# Designing a minibinder for a Mor transcription activator family protein

Target, a Mor transcription activator family protein from Methyloversatilis: MKLPDRYPELLAVLVVDIQERLLQPGSPLVGIDQDEVCRAAFLLAERTRTVLGGLRPGMLRKVPASELASAEPETYGRLGRAIDDVFRPWVDSEFARQALAWQVFESIRTVFRGGFRIPCGRSLHGERDDEMFAAFKGDYKAVAAEFGMSDERARQIINARIAAERSARQSTLFE

Starting binder: SEEEREARKRDFSFAFNTAVEYSSGGPPLSSLEEVKEAARQALGISPERFQRAYDEWQELEAA

Predicted structure:
């Protein structure tokens, strides 16, 4: 399965780590088409971004597997229920679904263990921010004027995108 | 069915092994009963419910 262009690096790592956990030997998902399992891993990473965006999940406390759907704070309980919904069509066993959900939570905790925030995804202005970054030629004032914002705000947006691109790609393509 | 039985064995084994792995960062476990208690606590279920599930799994393994 192909990830979206410019997908955040830590979310890409999360997708892969979830895939590996769902496909491990002895998995309840043995016999499910591997492409469908990989799609589910991507869906789970997106659910994580949607529900926990902006939080530092490395601080997430371990909770018993049966308590994931009611975990505190409410956002974690909501994620636990969303994960269960993904596996319910494939896995009848409550124990197995809870263990799979636990594997997903452990993946999140592990990938973001360094105190990293889960990317919020695109803001309401995601398309504008993409256009700004594409138009940026090293002149923050020019981009700020073109897009109608302060120089400070334009600098924040552009620099955040540059840092995210470097981190996500682990590449020397950016200069 | 046989497929259904195998699925139930696999599913419990996965849950039990996951629960044991989840607790592996703690003190070394010296007996099967300590391993079962660690798994029970990680699953977050009553001793009675855990014992029932564990016994059912063992019956499936013996068949």
């Amino acid at each position: 399965m192909k990830l979206p262009d410019r997908y955040p690096e830590l979310l890409a790592v999360l997708v892969v780590d979830i895939q590996e956990r769902l496909l491990q030997p002895g998995s309840p998902l043995v016999g499910i088409d591997q492409d469908e399992v990989c799609r589910a891993a991507f869906l789970l990473a997106e659910r994580t971004r949607t529900v926990l965006g902006g939080l530092r999940p490395g601080m997430l406390r371990k909770v018993p597997a049966s308590e994931l759907a009611s975990a505190e704070p409410e956002t974690y309980g909501r994620l636990g229920r969303a994960i269960d919904d993904v596996f319910r069509p494939w896995v009848d066993s409550e124990f197995a679904r809870q263990a799979l959900a636990w594997q997903v939570f452990e993946s999140i905790r592990t990938v973001f263990r360094g105190g990293f925030r889960i990317p919020c995804g695109r803001s309401l202005h995601g398309e504008r921010d993409d256009e700004m970054f594409a138009a940026f030629k090293g002149d923050y004032k020019a981009v700020a004027a073109e897009f109608g914002m302060s120089d400070e705000r334009a600098r924040q947006i552009i620099n955040a995108r540059i840092a995210a691109e470097r981190s996500a790609r682990q590449s020397t393509l950016f200069e | 069915s046989e497929e259904e039985r195998e699925a139930r064995k696999r599913d419990f084994s996965f849950a039990f092994n996951t629960a044991v792995e989840y607790s592996s960062g703690g003190p070394p476990l010296s007996s099967l009963e300590e391993v079962k208690e660690a798994a029970r606590q990680a699953l977050g279920i009553s001793p009675e419910r855990f014992q029932r599930a564990y016994d059912e799994w063992q019956e499936l393994e013996a068949a």

All structures and binding outcomes here are computed, and none were measured.

## The binder's first two helices

Is complex formation favoured or disfavoured by Ser23Ala, Leu43Phe and Ile45Val? Favoured, the prediction says. In binder helix 2, Leu43 makes only backbone hydrogen bonds, to target Ser66, whereas Phe43 lies against target Gln98, Ala99 and Trp102, a surface that plausibly suits a flat ring. Val45, in the following loop, keeps touching target Phe95, and position 23 makes no lasting contact either way. Binder Glu21 gains a salt bridge to target Arg21, and binder Phe50 reaches target Phe95. All three substitutions are carried forward as the running best.

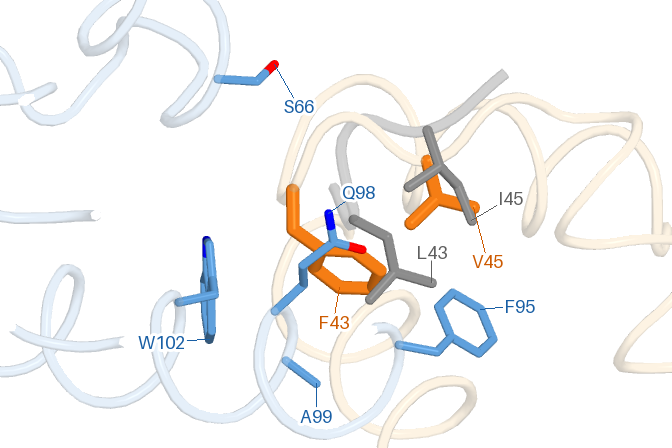
Leu43Phe and Ile45Val near target Phe95 and Trp102, with old side chains gray, new ones orange and target residues blue. The close-ups each come from a single predicted structure, whose polar contacts are dashed; some don't hold up in repeat predictions, and the text doesn't count them.

Which way does predicted binding move with Arg10Asp, Arg40Gln and Phe50Tyr? Sharply downward, with no reliable placement on the target. In helix 1, Arg10 normally touches target Gly26 and Val30 and hydrogen-bonds to the Ser27 backbone, which a short acid probably cannot do. Helix 3's Phe50 gains a hydroxyl that may fit poorly against target Phe95, while Arg40 only grazes the target.

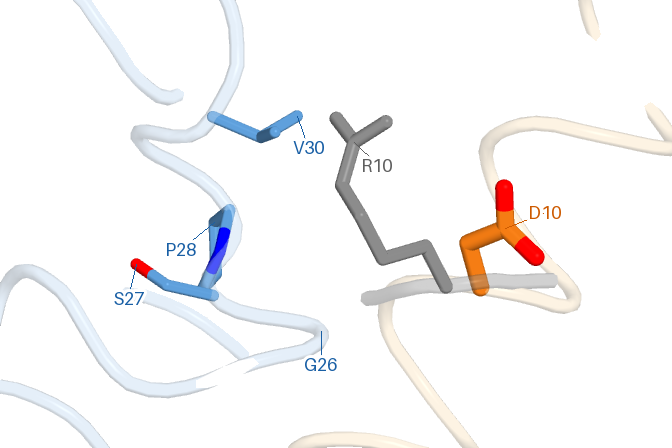
Arg10Asp beside target Gly26, Ser27, Pro28 and Val30.

Is the Arg10His, Glu21Ser and Ala42Arg mutant stronger or weaker than the running best? Far weaker by prediction, with no dependable pose. Serine cannot reproduce Glu21's salt bridge to target Arg21, and histidine lacks Arg10's reach. Arginine may also crowd target Trp102 where helix 2's small Ala42 sits.

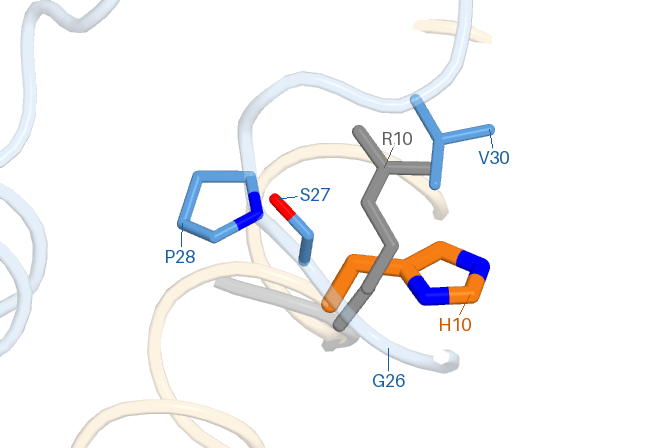
Arg10His with target residues Gly26 to Pro28 and Val30.

How would the binder fare with Asp11Ile, Ala15Phe and Gly44Tyr? Likely far worse, and its modelled position is uncertain. In helix 1, Asp11 meets target Ser93 and Ala96, and Ala15 meets target Phe95; loop residue Gly44 brushes target Ser66. Every replacement is bulkier, so crowding is a reasonable guess.

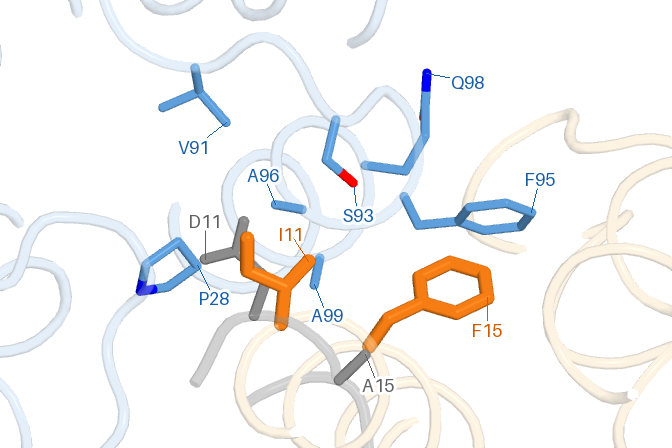
Asp11Ile and Ala15Phe near target Ser93, Phe95 and Ala96.

## Around target Arg21, Pro28 and Trp102

Is the Asp11Glu, Glu21Ile and Phe43Leu mutant likely to gain or lose affinity? It is predicted to lose a great deal. Glu11 keeps the old contacts, but Ile21 gives up target Arg21, Trp102 and Gln103. Leu43 returns to backbone bonding with target Ser66, so both a charge pair and the ring's packing disappear.

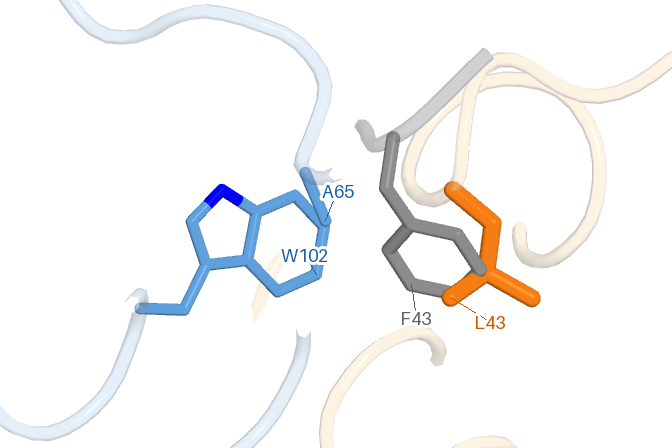
Phe43Leu beside target Ala65 and Trp102.

True or false: the Arg10Lys, Phe14Leu and Arg49Ala mutant binds less tightly than the running best. True, and by a wide predicted margin. Lys10 shifts toward target Pro28 and loses the backbone hydrogen bond. In helix 1, Leu14 keeps most of Phe14's neighbours but not target Ser27. In helix 3, Ala49 cannot pair with target Glu94. Binder Phe12 and Phe50 also leave target Phe95, so the damage appears widespread.

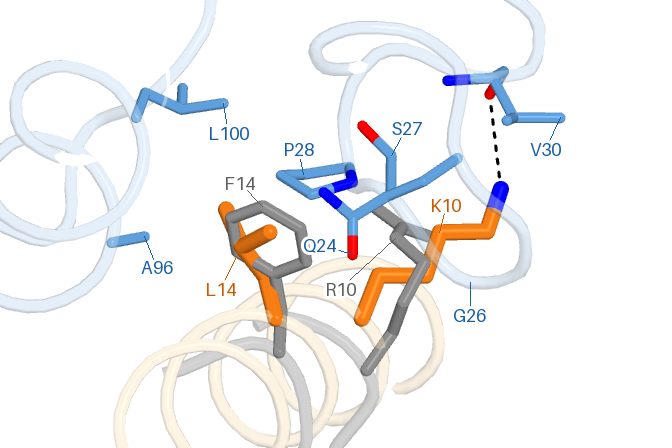
Phe14Leu and Arg10Lys near target Gln24, Ser27, Pro28 and Leu100.

Do Arg10Trp, Asp11Trp and Glu21Asp favour or disfavour the complex? They strongly disfavour it in the model, which finds no convincing pose. Adjacent tryptophans may be too large for the space by target Ser27 and Ala96. Asp21 keeps its charge but may fall short of target Arg21.

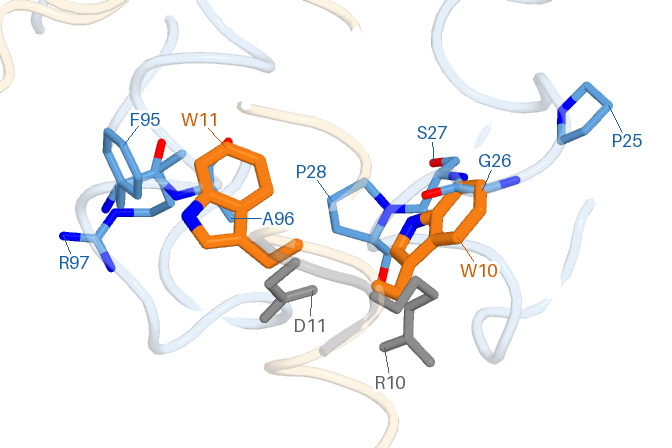
Asp11Trp and Arg10Trp near target Ser27, Pro28 and Ala96.

In which direction does binding change with Phe12Leu, Phe43Asn and Val45Leu? Steeply downward, by prediction, and the pose becomes unreliable. Helix 1's Phe12 and the loop's Val45 both rest on target Phe95, so that contact is reshaped from both sides. Small, polar Asn43 probably cannot cover target Ala99 and Trp102 as a ring does.

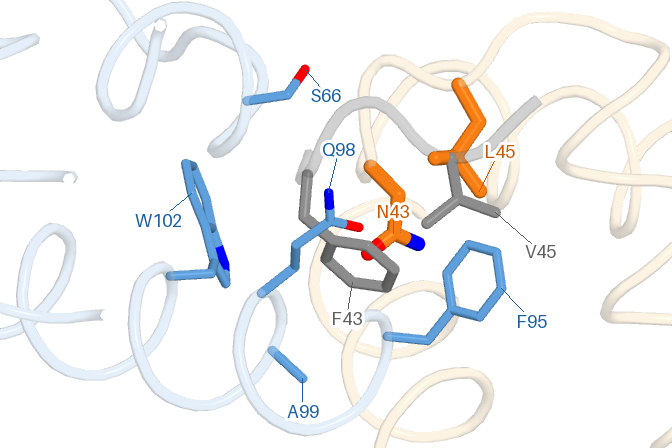
Phe43Asn and Val45Leu near target Phe95, Ala99 and Trp102.

## Around target Ser93 to Gln103

Is the Asp11Ser, Tyr22Ala and Arg49Lys mutant a stronger or weaker binder? Stronger, as predicted. Ser11 only skims target Pro28, Ser93 and Ala96, where Asp11 sat more closely against the last two. Helix 1's Ala22 still touches target Trp102, and Lys49 preserves the salt bridge to target Glu94. Binder Arg10 and Thr18 add packing against target Ser27 and Gln103, respectively. Smaller side chains may let helix 1 settle, though the contacts explain little. All three substitutions join the running best.

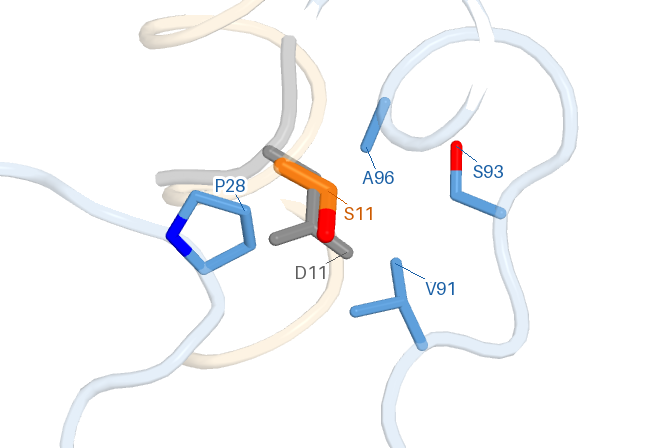
Asp11Ser beside target Pro28, Ser93 and Ala96.

Were the binder to carry Glu21Lys, Ala42Glu and Lys49Arg, how would it fare? Likely much worse. Lys21 places a positive charge beside target Arg21, presumably turning attraction into repulsion, and binder Thr18 loses its hydrogen bond to target Gln103. Glu42's new hydrogen bonds to target Ser66 and Trp102 do not appear to compensate. Arg49 keeps its salt bridge.

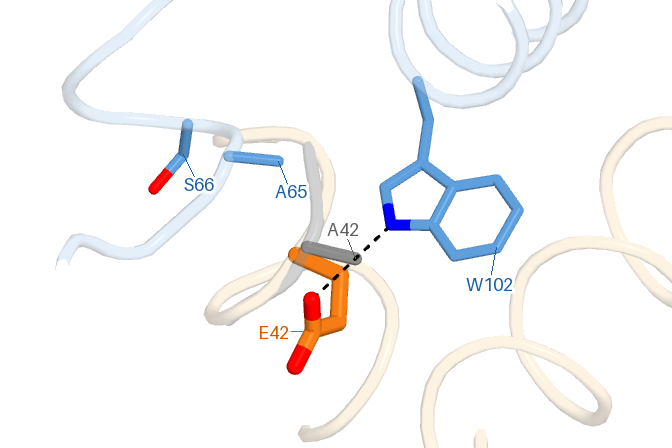
Ala42Glu beside target Ala65, Ser66 and Trp102.

Should affinity rise or fall with Phe12Leu, Phe43Lys and Phe50Thr? It is expected to fall steeply, and no trustworthy pose emerges. All three binder rings touch target Phe95. Removing them likely dismantles an aromatic cluster while putting a charge against a largely nonpolar patch.

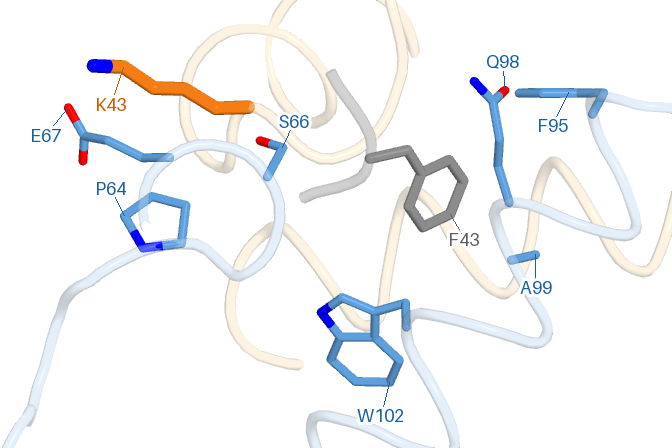
Phe43Lys near target Phe95, Gln98, Ala99 and Trp102.

True or false: Phe14Leu, Phe43Tyr and Phe50Asn loosen binding. True, greatly so in the prediction, which cannot place the binder with confidence. Leu14 offers less surface to target Pro28 and Leu100, and polar Asn50 seems a poor partner for target Phe95. Tyr43 keeps a ring, but its own effect cannot be separated from theirs.

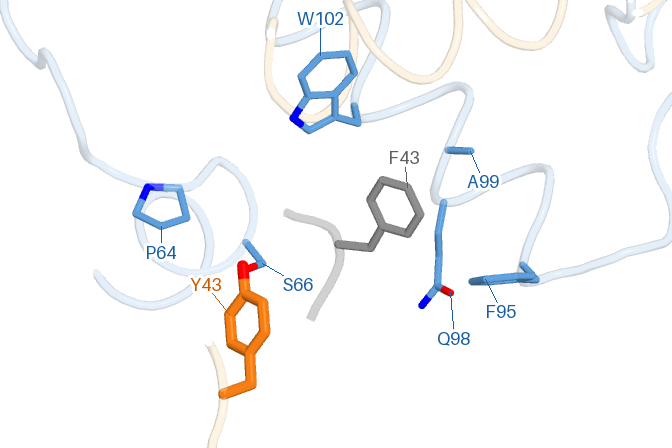
Phe43Tyr near target Ser66, Phe95 and Trp102.

## The surfaces at target Pro28 and Phe95

Is complex formation helped or hindered by Arg10Lys, Phe12Tyr and Phe14Ile? Severely hindered, the model suggests, leaving the pose in doubt. Phe14 bridges the target's loop at Gln24, Ser27 and Pro28 and its helix at Ala99 and Leu100, a span that branched isoleucine may not fill. Lys10 and Tyr12 also alter side chains touching the target's loop and Phe95, respectively.

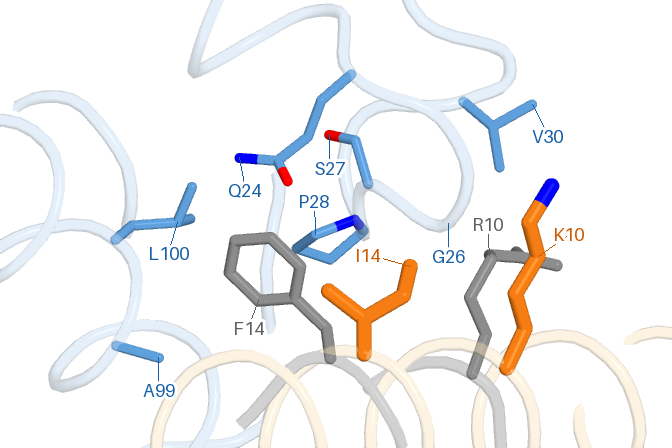
Phe14Ile and Arg10Lys near target Ser27, Pro28 and Leu100.

Does binding go up or down with Phe16Leu, Phe43Leu and Val45Ala? Far down, as computed. In helix 1, position 16 loses an already faint contact with target Phe95. Leu43 and Ala45 still reach that residue, but Leu43 leaves target Gln98, Ala99 and Trp102. Binder Glu21 loses its salt bridge and Phe50 its packing, suggesting effects beyond the substituted sites.

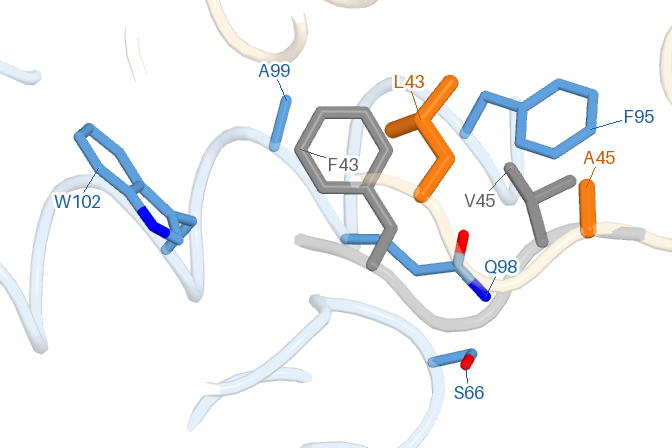
Phe43Leu and Val45Ala near target Phe95, Ala99 and Trp102.

Is the Phe14Met, Thr18Leu and Lys49Arg mutant stronger or weaker? Much weaker by prediction, without a credible pose. Helix 1's Thr18 sits against target Ala99 and Trp102 and hydrogen-bonds to Gln103, a bond leucine's side chain cannot make. Flexible Met14 may replace the ring poorly. Arg49 is less suspect, having paired with target Glu94 in earlier designs.

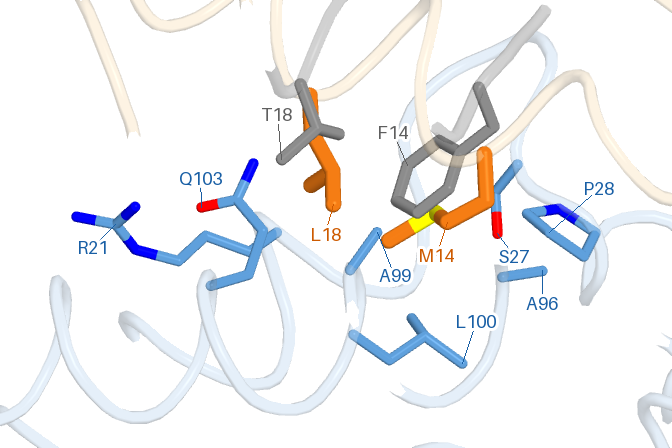
Phe14Met and Thr18Leu near target Pro28, Ala99 and Gln103.

How would Ser11Asp, Ala22Tyr and Phe43Leu fare against the running best? Likely far worse. All three restore starting residues. Asp11 meets target Ser93 and Ala96, and Tyr22 meets Trp102. Leu43 keeps target Phe95 but trades its other packing for backbone bonds to Ser66, and binder Glu21 again loses its salt bridge. Because Asp11 and Tyr22 served in the previous running best, suspicion falls mainly on Leu43.

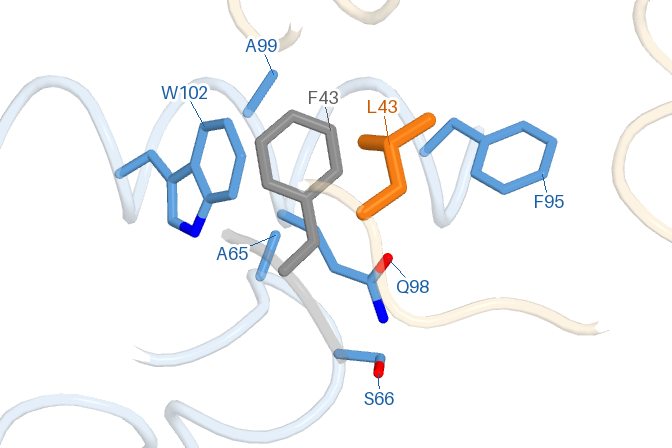
Phe43Leu near target Ser66, Phe95 and Trp102.

## Around target Glu94 and its helix

Is affinity likely gained or lost with Phe12Tyr, Phe14Tyr and Lys49His? Lost, and heavily, according to the model. Tyr12 still touches target Phe95, but Tyr14 loses target Gln24. Shorter, mostly uncharged His49 makes no salt bridge to target Glu94. The binder's Thr18 hydrogen bond and Glu21 salt bridge also vanish, so keeping the rings seems insufficient.

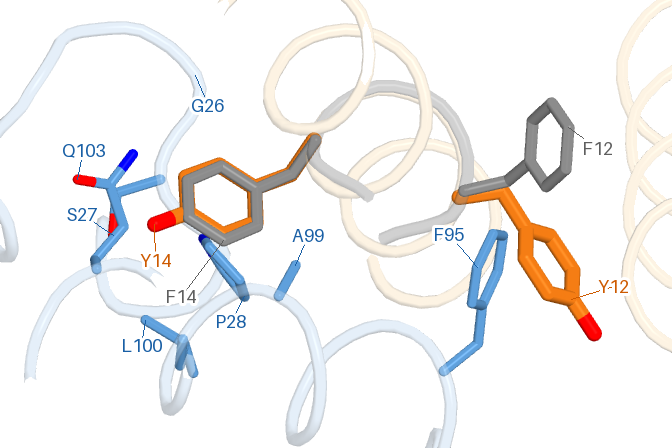
Phe14Tyr and Phe12Tyr near target Pro28, Phe95 and Leu100.

True or false: the Phe43Val, Val45Leu and Ala53Leu mutant binds less tightly. True, with a large predicted drop. All three new side chains, including Leu53 in helix 3, still touch target Phe95. However, Val43 misses target Gln98, Ala99 and Trp102, and binder Glu21 loses its salt bridge. Extra bulk at 45 and 53 apparently cannot replace that coverage.

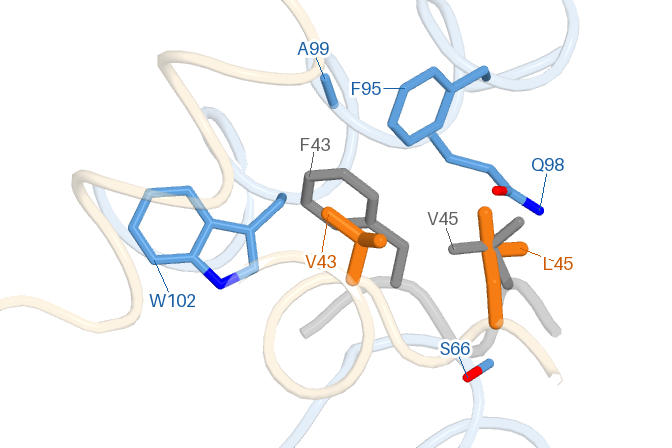
Phe43Val and Val45Leu near target Phe95, Gln98 and Trp102.

Is the complex favoured or disfavoured by Ala15Glu, Thr18Gln and Lys49Gln? Strongly disfavoured in the prediction, with no settled pose. Glu15 puts a charge where alanine met target Phe95, and Gln18 may be too long for threonine's place beside target Gln103. Neutral Gln49 cannot form the salt bridge to target Glu94.

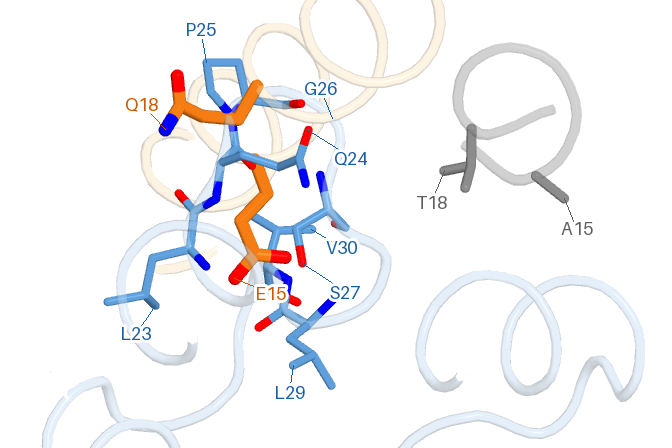
Ala15Glu and Thr18Gln with target residues Leu23 to Ser27, Leu29 and Val30.

## What this target wants from a binder

The best design overall carries Asp11Ser, Tyr22Ala, Ser23Ala, Leu43Phe, Ile45Val and Arg49Lys. Its modelled interface is confident, and it is predicted to bind far better than the starting binder.

Final binder: SEEEREARKRSFSFAFNTAVEAASGGPPLSSLEEVKEAARQAFGVSPEKFQRAYDEWQELEAA

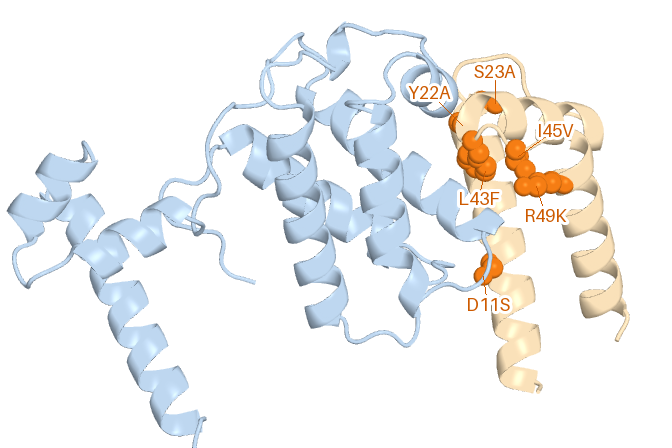
The final complex, with the target pale blue, the binder pale orange and side chains that differ from the start as orange spheres.

Every mutant combines substitutions, so preferences at single positions are inferences. The predictions favour a nonpolar core: binder Phe43 across target Phe95, Gln98, Ala99 and Trp102, and binder Phe14 between the target's Pro28 loop and Leu100. Binder Phe12, Ala15, Val45, Phe50 and Ala53 surround target Phe95.

Around that core, they favour binder Glu21 opposite target Arg21, lysine or arginine at 49 opposite target Glu94, Thr18 bonding to target Gln103, and Arg10 along the target's loop. Small residues are accommodated at binder positions 11 and 22.

They argue against replacing the phenylalanines at 14 and 43, even with tyrosine, and against breaking either charge pair. They also disfavour crowding positions 11, 15 and 42, or bringing polar or charged groups against target Phe95.